# A nanobody interface with a Polyporales DRBM protein

The target was a DRBM domain-containing protein from the fungal order Polyporales, and the sequence used may cover only one domain. The site combined helical stretches near both ends of its chain with neighbouring strand and loop residues.

Target sequence: MSLNDGTVALNNLLQQKNQLTLLSWEESRSGPHHAPLWTSICKINGQEIARGTGAAKYLARDMAAKAAHEYLTQAAAGQ

Starting binder, a 121-residue nanobody (VHH): QVQLQESGGGLVQPGGSLRLSCAASGRESSDLADSWFRQAPGKEREFVAVAIFALGLTFYADSVQGRFTVSRDDAKNTVYLQMNSLKPEDTAVYYCAIRKYEGGRWTIAYWGQGTQVTVSS

Predicted complex (target, then binder):
Amino acid sequence: MSLNDGTVALNNLLQQKNQLTLLSWEESRSGPHHAPLWTSICKINGQEIARGTGAAKYLARDMAAKAAHEYLTQAAAGQ
Amino acid sequence: QVQLQESGGGLVQPGGSLRLSCAASGRESSDLADSWFRQAPGKEREFVAVAIFALGLTFYADSVQGRFTVSRDDAKNTVYLQMNSLKPEDTAVYYCAIRKYEGGRWTIAYWGQGTQVTVSS
Repeated sequence: MSLNDGTVALNNLLQQKNQLTLLSWEESRSGPHHAPLWTSICKINGQEIARGTGAAKYLARDMAAKAAHEYLTQAAAGQ
Repeated sequence: QVQLQESGGGLVQPGGSLRLSCAASGRESSDLADSWFRQAPGKEREFVAVAIFALGLTFYADSVQGRFTVSRDDAKNTVYLQMNSLKPEDTAVYYCAIRKYEGGRWTIAYWGQGTQVTVSS
């Protein structure tokens, strides 16, 4: 699995639409200090469209970004 | 249960404009995508446009980009498709639809009945 594949794809899509400024993240950490669980929530215009989890923040963010990218591309393709 | 009713179709000359309306009886969720599809005789139904108003996002098929615009009037619970610079290939029955995102996929929750648009000399 390539690092940041979802984040890059999501950013590219929104940048092509000049709408990257609509993107924001809500992130949190839980679990014990030495084995944290990160949750990242991808928001467009303040609304959650996807979330992801992982052992590191960037992994949770990339999972959420992949889901968000799929959400938007399917919407745009009429699917 | 939502019911959709299109209106505003008709006969128009090439280069002309029409505005289609899609009135909805009740609207339930912010996870909705207001969409327009069209079907020309002998062709499969094809995507035209979508708006996810809660997100401030709109998308258009390449064939209509720059000519068609989706908007809404929240007070009337009505979505519009403004069609400018119409061409004969835009001739079709136009359908509005509400799509929901569930289980990682967009699905059609409700269809309208369709309105005929004919672009001819």

All structures and binding effects here were model predictions, and experiments might show otherwise. Numbering is sequential along each chain and follows no antibody scheme. Every change was in the binder, and each mutant was compared with the best design up to that point, called the template.

## The CDR3 edge and the CDR2 face

Y101R replaced a CDR3 tyrosine that rested against target Y71. The mutant was predicted to be a much weaker binder than the template. Arginine still reached target Y71, but contacts shifted elsewhere, and binder A54 lost its backbone hydrogen bond to target N45. A flexible, charged chain was probably a poor substitute for a ring here.

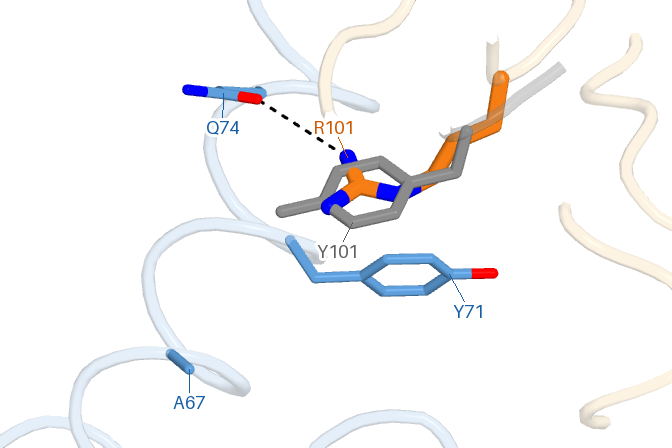
Y101R beside target A67, Y71 and Q74, with the old side chain gray, the new one orange and target residues blue. These views use one predicted model apiece and draw its polar contacts as dashes; the discussion ignores those that don't recur across predictions.

I52D+A54S altered two CDR2 residues: I52 had grazed target Y71 and A75, and A54 had made the backbone bond to target N45. In short, predicted binding was far worse. No reliable pose emerged. Placing a charge against a hydrophobic surface may have been costly, though the two changes were not separated.

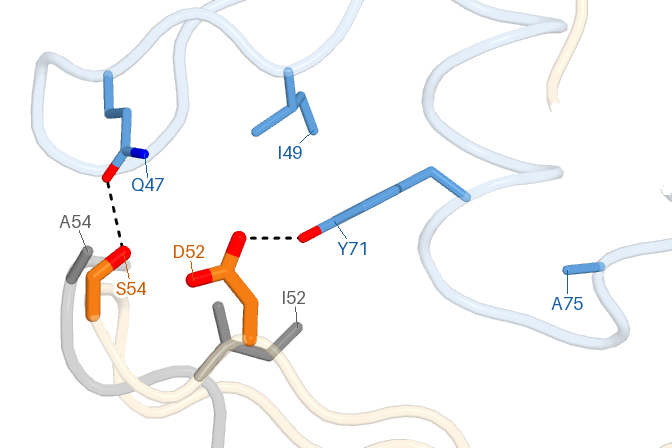
I52D+A54S with target Q47, I49, Y71 and A75.

V50Y enlarged a CDR2 valine that only brushed target A75. Modelled recognition of the target was far poorer than in the template. The binder could not be placed with confidence, perhaps because there was too little room for tyrosine.

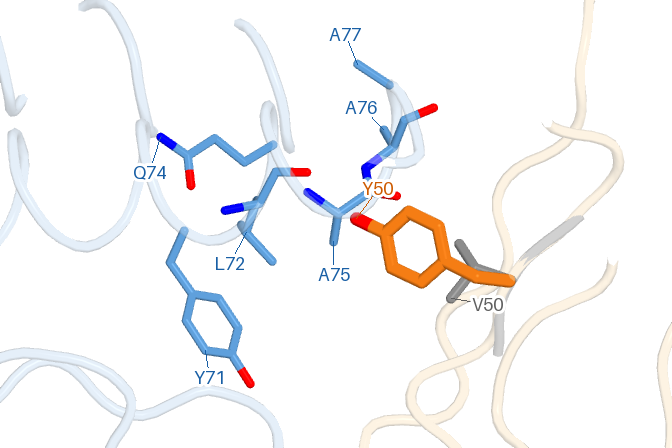
V50Y laid onto the template's pose, near target Y71, L72 and Q74 to A77.

L57V shortened a CDR2 leucine that lay against target Q19 and I44. The upshot was a mutant expected to bind less well. Valine merely skimmed target Q19, L22, I44 and L72, suggesting that leucine's extra reach was needed for close packing.

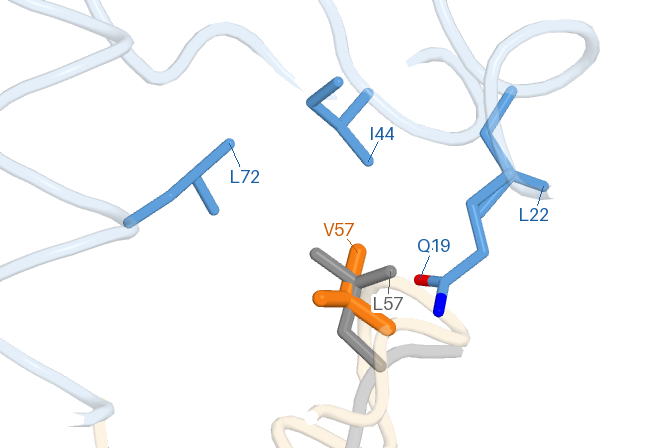
L57V among target Q19, L22, I44 and L72.

## Around the target's C-terminal helix and N45 loop

R99S+W106Y changed two CDR3 residues. R99 had hydrogen-bonded to the backbone of target Q74, A75 and Q79 and leaned on target A75 and G78. W106 had covered target Y71, Q74 and A75, bonding to the backbone of the first. The prediction was for greatly weakened binding, and no dependable pose was found. Both replacements were smaller and may have fallen short of their partners, but neither could be blamed alone.

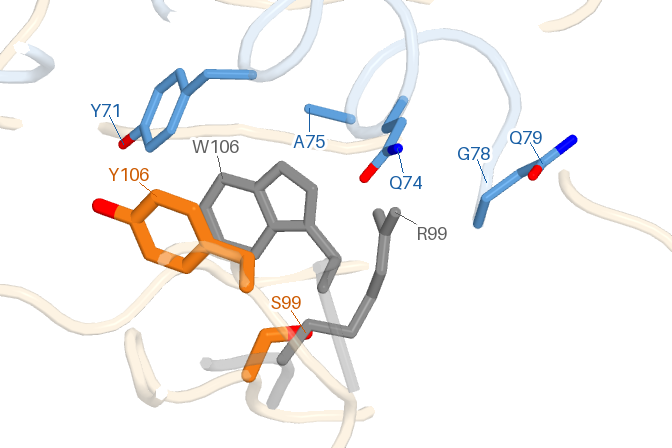
R99S+W106Y laid onto the template's pose, with target Y71, Q74, A75, G78 and Q79.

G56S added a side chain where a CDR2 glycine had lightly touched target Q19, L22 and N45. The mutant was predicted to be about as effective a binder as the template, which was kept. Serine met target L22 and hydrogen-bonded to target N45. That bond may only have replaced one with water.

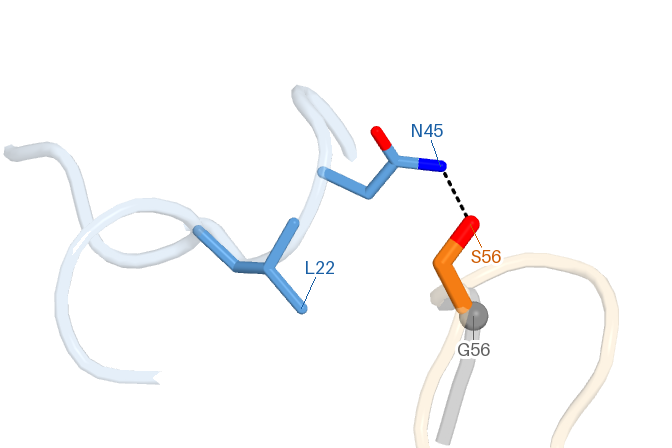
G56S beside target L22 and N45.

R99W put a bulky ring in place of the arginine that bonded to the backbone of target Q74, A75 and Q79. Put briefly, computed binding was much worse. The complex had no convincing arrangement. Backbone carbonyls at a helix's C-terminal end tend to suit a flexible, positive donor, a role tryptophan presumably could not fill.

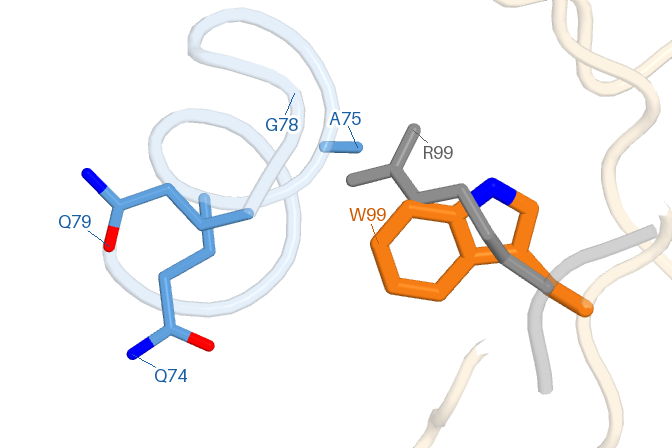
R99W laid onto the template's pose, near target Q74, A75, G78 and Q79.

I52F placed an aromatic ring where isoleucine had made glancing contact with target Y71 and A75. Predicted recognition improved, and this mutant became the template. Phenylalanine packed against target Y71, L72 and A75, while binder L57 gained target L14 and K17, although a few other contacts lapsed. The ring probably filled hydrophobic space that isoleucine had left open.

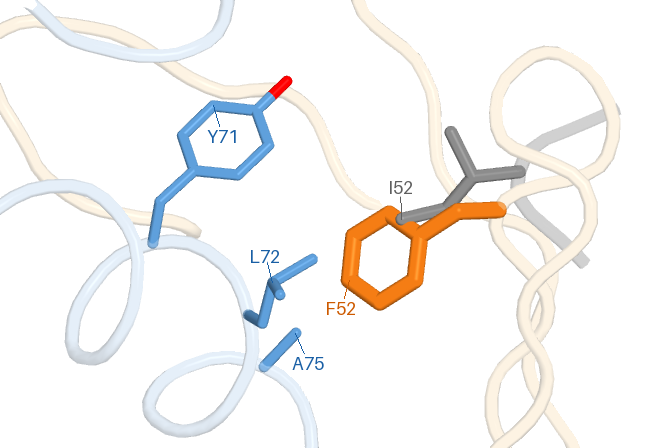
I52F with target Y71, L72 and A75.

R99K exchanged one positive residue for another. In the new template, arginine touched target A75 and bonded to its backbone. As it turned out, the mutant was modelled to bind better, and the change was carried forward. Lysine kept the bond without the packing, and binder F59 regained target A76. The contacts did not fully explain the gain, though a slimmer charged tip may have fitted the helix end more easily.

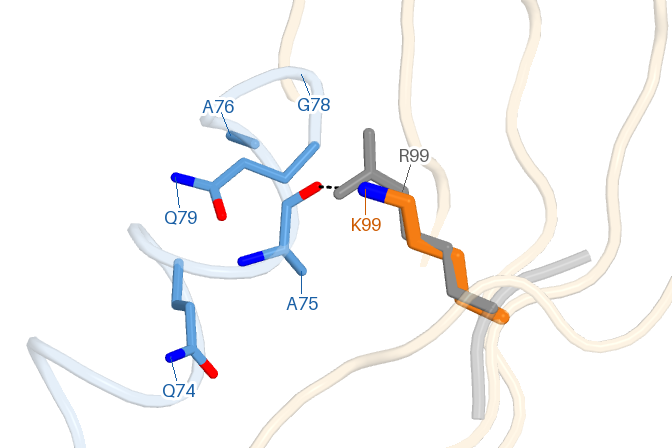
R99K near target Q74, A75, A76, G78 and Q79.

D31R reversed the charge of a CDR1 residue that scarcely reached target Y71. Predicted binding was essentially unchanged, so the template stood. Arginine made no lasting target contact, suggesting that this position was too peripheral for its charge to matter.

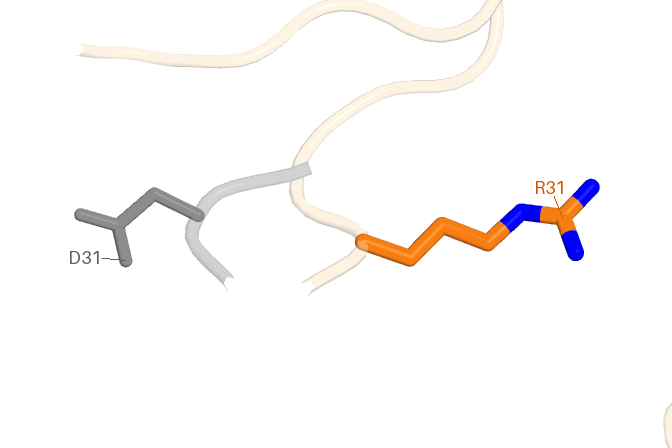
D31R with the old binder laid onto the new pose and no target residue near enough to draw.

L55Y+G56L changed adjacent CDR2 residues. L55 had sat on target strand residues I44, Q47 and I49, and G56 had a backbone bond to target Q19. The mutant was a stronger predicted binder and became the template. Y55 retained the strand contacts, added target Y71 and hydrogen-bonded to the backbone of target E48. L56 kept its backbone bond and packed against target L22 and N45. Broader coverage of the site probably helped, but the credit could not be divided.

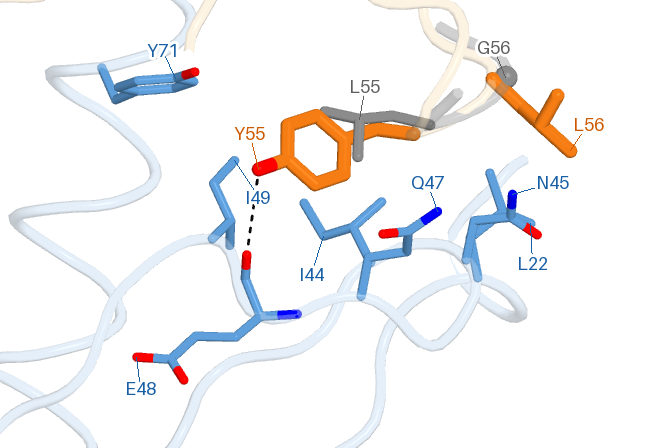
L55Y+G56L with target L22, I44, N45, Q47, E48, I49 and Y71.

## The surface spanning the target's helices

F59W enlarged a CDR2 ring that bridged target L13 and K17 on one helix and target L72 and A76 on another. The computed verdict was far worse binding. Tryptophan kept these partners and bonded to target Q19, but binder L56 lost its own bond to that residue and its packing with target L22. The larger ring seemed to fit at its neighbours' expense.

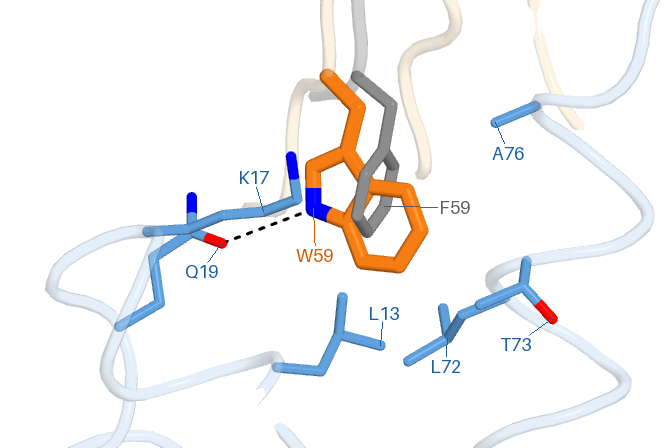
F59W among target L13, K17, Q19, L72, T73 and A76.

F59I put a branched aliphatic chain in place of the same bridging ring. Recognition was predicted to be much poorer than in the template. Isoleucine touched target K17, L72 and A76 but missed target L13, and binder L56 again lost its hold on target Q19 and L22. The shorter chain probably could not span the surface.

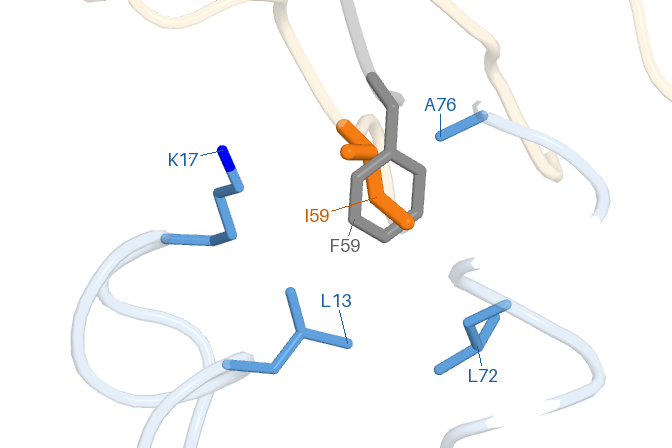
F59I with target L13, K17, L72 and A76.

L57W replaced a leucine that by then nestled among target L14, K17, Q19, I44 and L72. The result was a mutant expected to bind far less well. Tryptophan gained target L13 but gave up target Q19 and I44, and binder Y55 lost its bond to target E48. Together with L57V, this suggested a space sized for leucine.

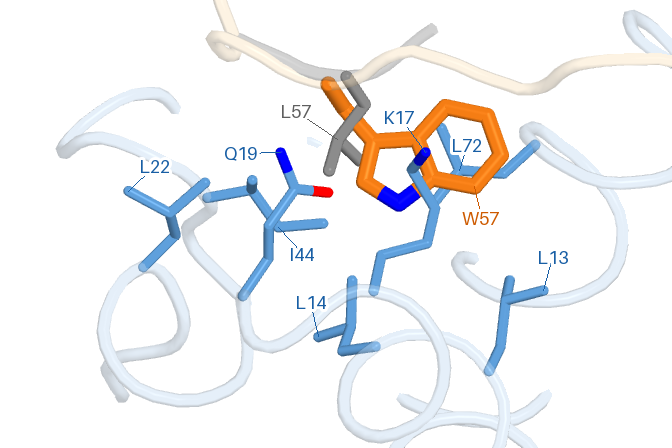
L57W among target L13, L14, K17, Q19, L22, I44 and L72.

T58S removed a methyl group from a CDR2 residue with a backbone hydrogen bond to target K17. The prediction was for roughly unchanged binding, and threonine stayed. The bond persisted with serine, so the methyl probably contributed little.

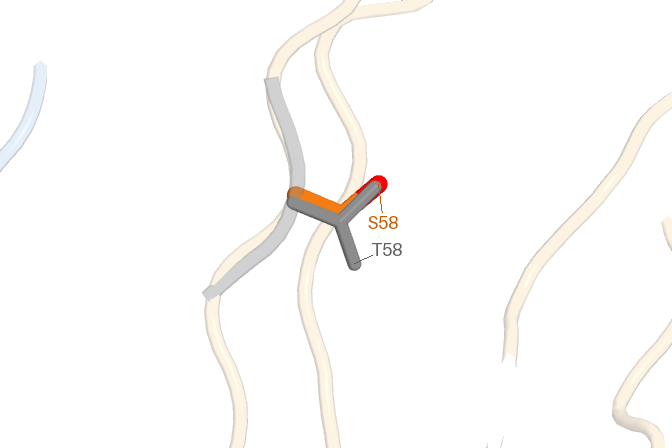
T58S, with no target residue close enough to draw.

F59L substituted leucine for the ring lying across target L13, K17, L72 and A76. This mutant was modelled as a much weaker binder than the template. Leucine lost target A76, while binder L56 slipped from target L22 and binder L57 from target K17 and I44. Hydrophobicity alone apparently could not replace the ring's shape.

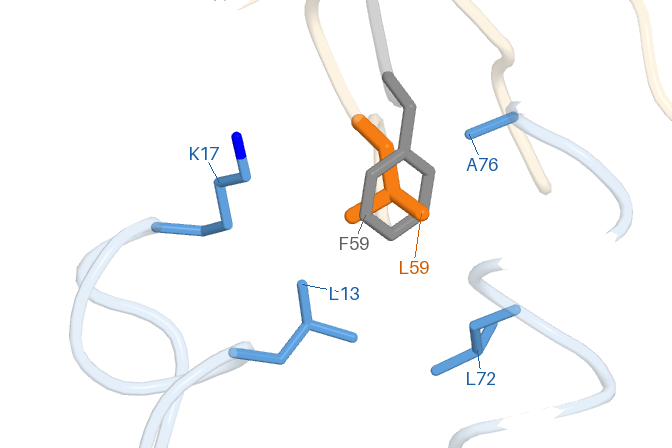
F59L beside target L13, K17, L72 and A76.

## Aromatic contacts in CDR3 and CDR2

D31I+W106L changed the aspartate at the fringe of target Y71 and the tryptophan that lay along target Y71, Q74 and A75. In a word, predicted binding was worse. I31 just grazed target E48, and L106 had no steady partner. Loss of the tryptophan's packing and hydrogen bond was a plausible cause, although neither change was tried alone.

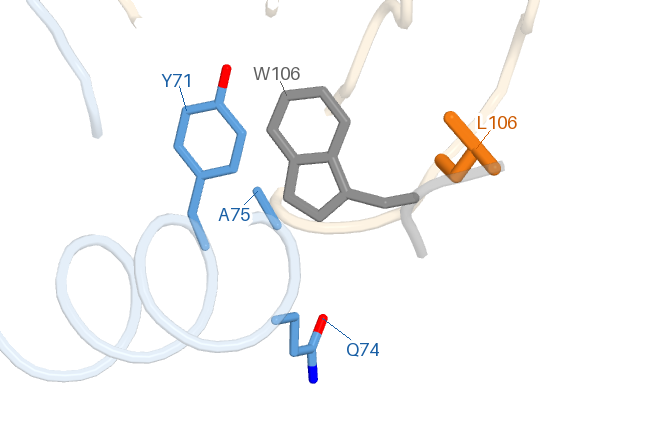
W106L near target Y71, Q74 and A75.

F59G removed the side chain that joined target L13 and K17 to target L72 and A76. Computed recognition fell far below the template's. No trustworthy pose remained, probably because glycine left this surface uncovered and loosened the binder's backbone.

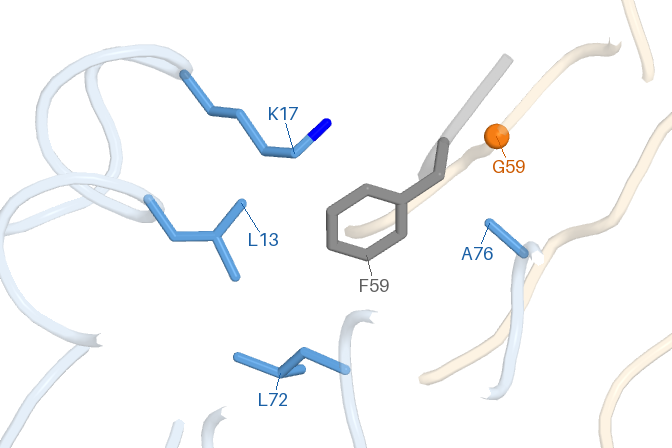
F59G with target L13, K17, L72 and A76.

T58W+F59M altered both the threonine with the backbone bond to target K17 and the ring bridging the target's helices. This mutant came out as a poorer predicted binder. W58 kept the bond, while M59 met target L72, T73 and A76 and let go of target L13 and K17. Losing the bridge may have mattered, but the pairing left each change's share unknown.

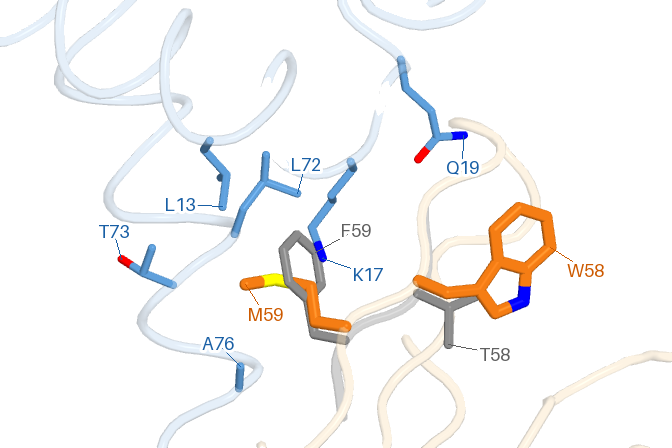
T58W+F59M among target L13, K17, Q19, L72, T73 and A76.

## The whole interface

The best design carried I52F+L55Y+G56L+R99K. It was predicted to bind far better than the starting nanobody, with a confidently modelled interface.

Final sequence: QVQLQESGGGLVQPGGSLRLSCAASGRESSDLADSWFRQAPGKEREFVAVAFFAYLLTFYADSVQGRFTVSRDDAKNTVYLQMNSLKPEDTAVYYCAIKKYEGGRWTIAYWGQGTQVTVSS

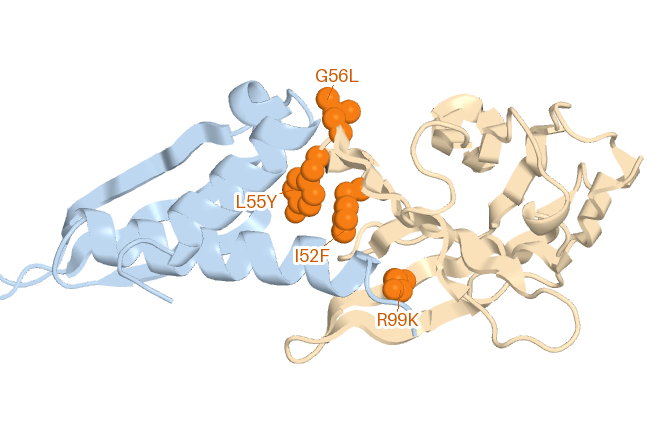
The final complex, with the target pale blue, the binder pale orange and side chains that differ from the start as orange spheres.

The predictions favored a closely fitted, largely hydrophobic CDR2. Binder F52 covered target Y71, L72 and A75, binder L57 sat between the helices and target I44, and binder F59 bridged the helices. Binder Y55 and L56, favored as a pair, extended this face across the target's strand and loop residues. In CDR3, the predictions favored lysine at 99 for the backbone at the helix end, with the rings of Y101 and W106 against target Y71.

They disfavored tyrosine at binder position 50, tryptophan at 99, arginine at 101, a smaller or larger residue at 57, and every replacement tried at 59. The paired changes that put aspartate at 52 or removed W106 also fared poorly, whereas D31R and T58S made little difference. Overall, the predictions favored filling loosely packed parts of the interface while preserving the size and shape of side chains that already fitted.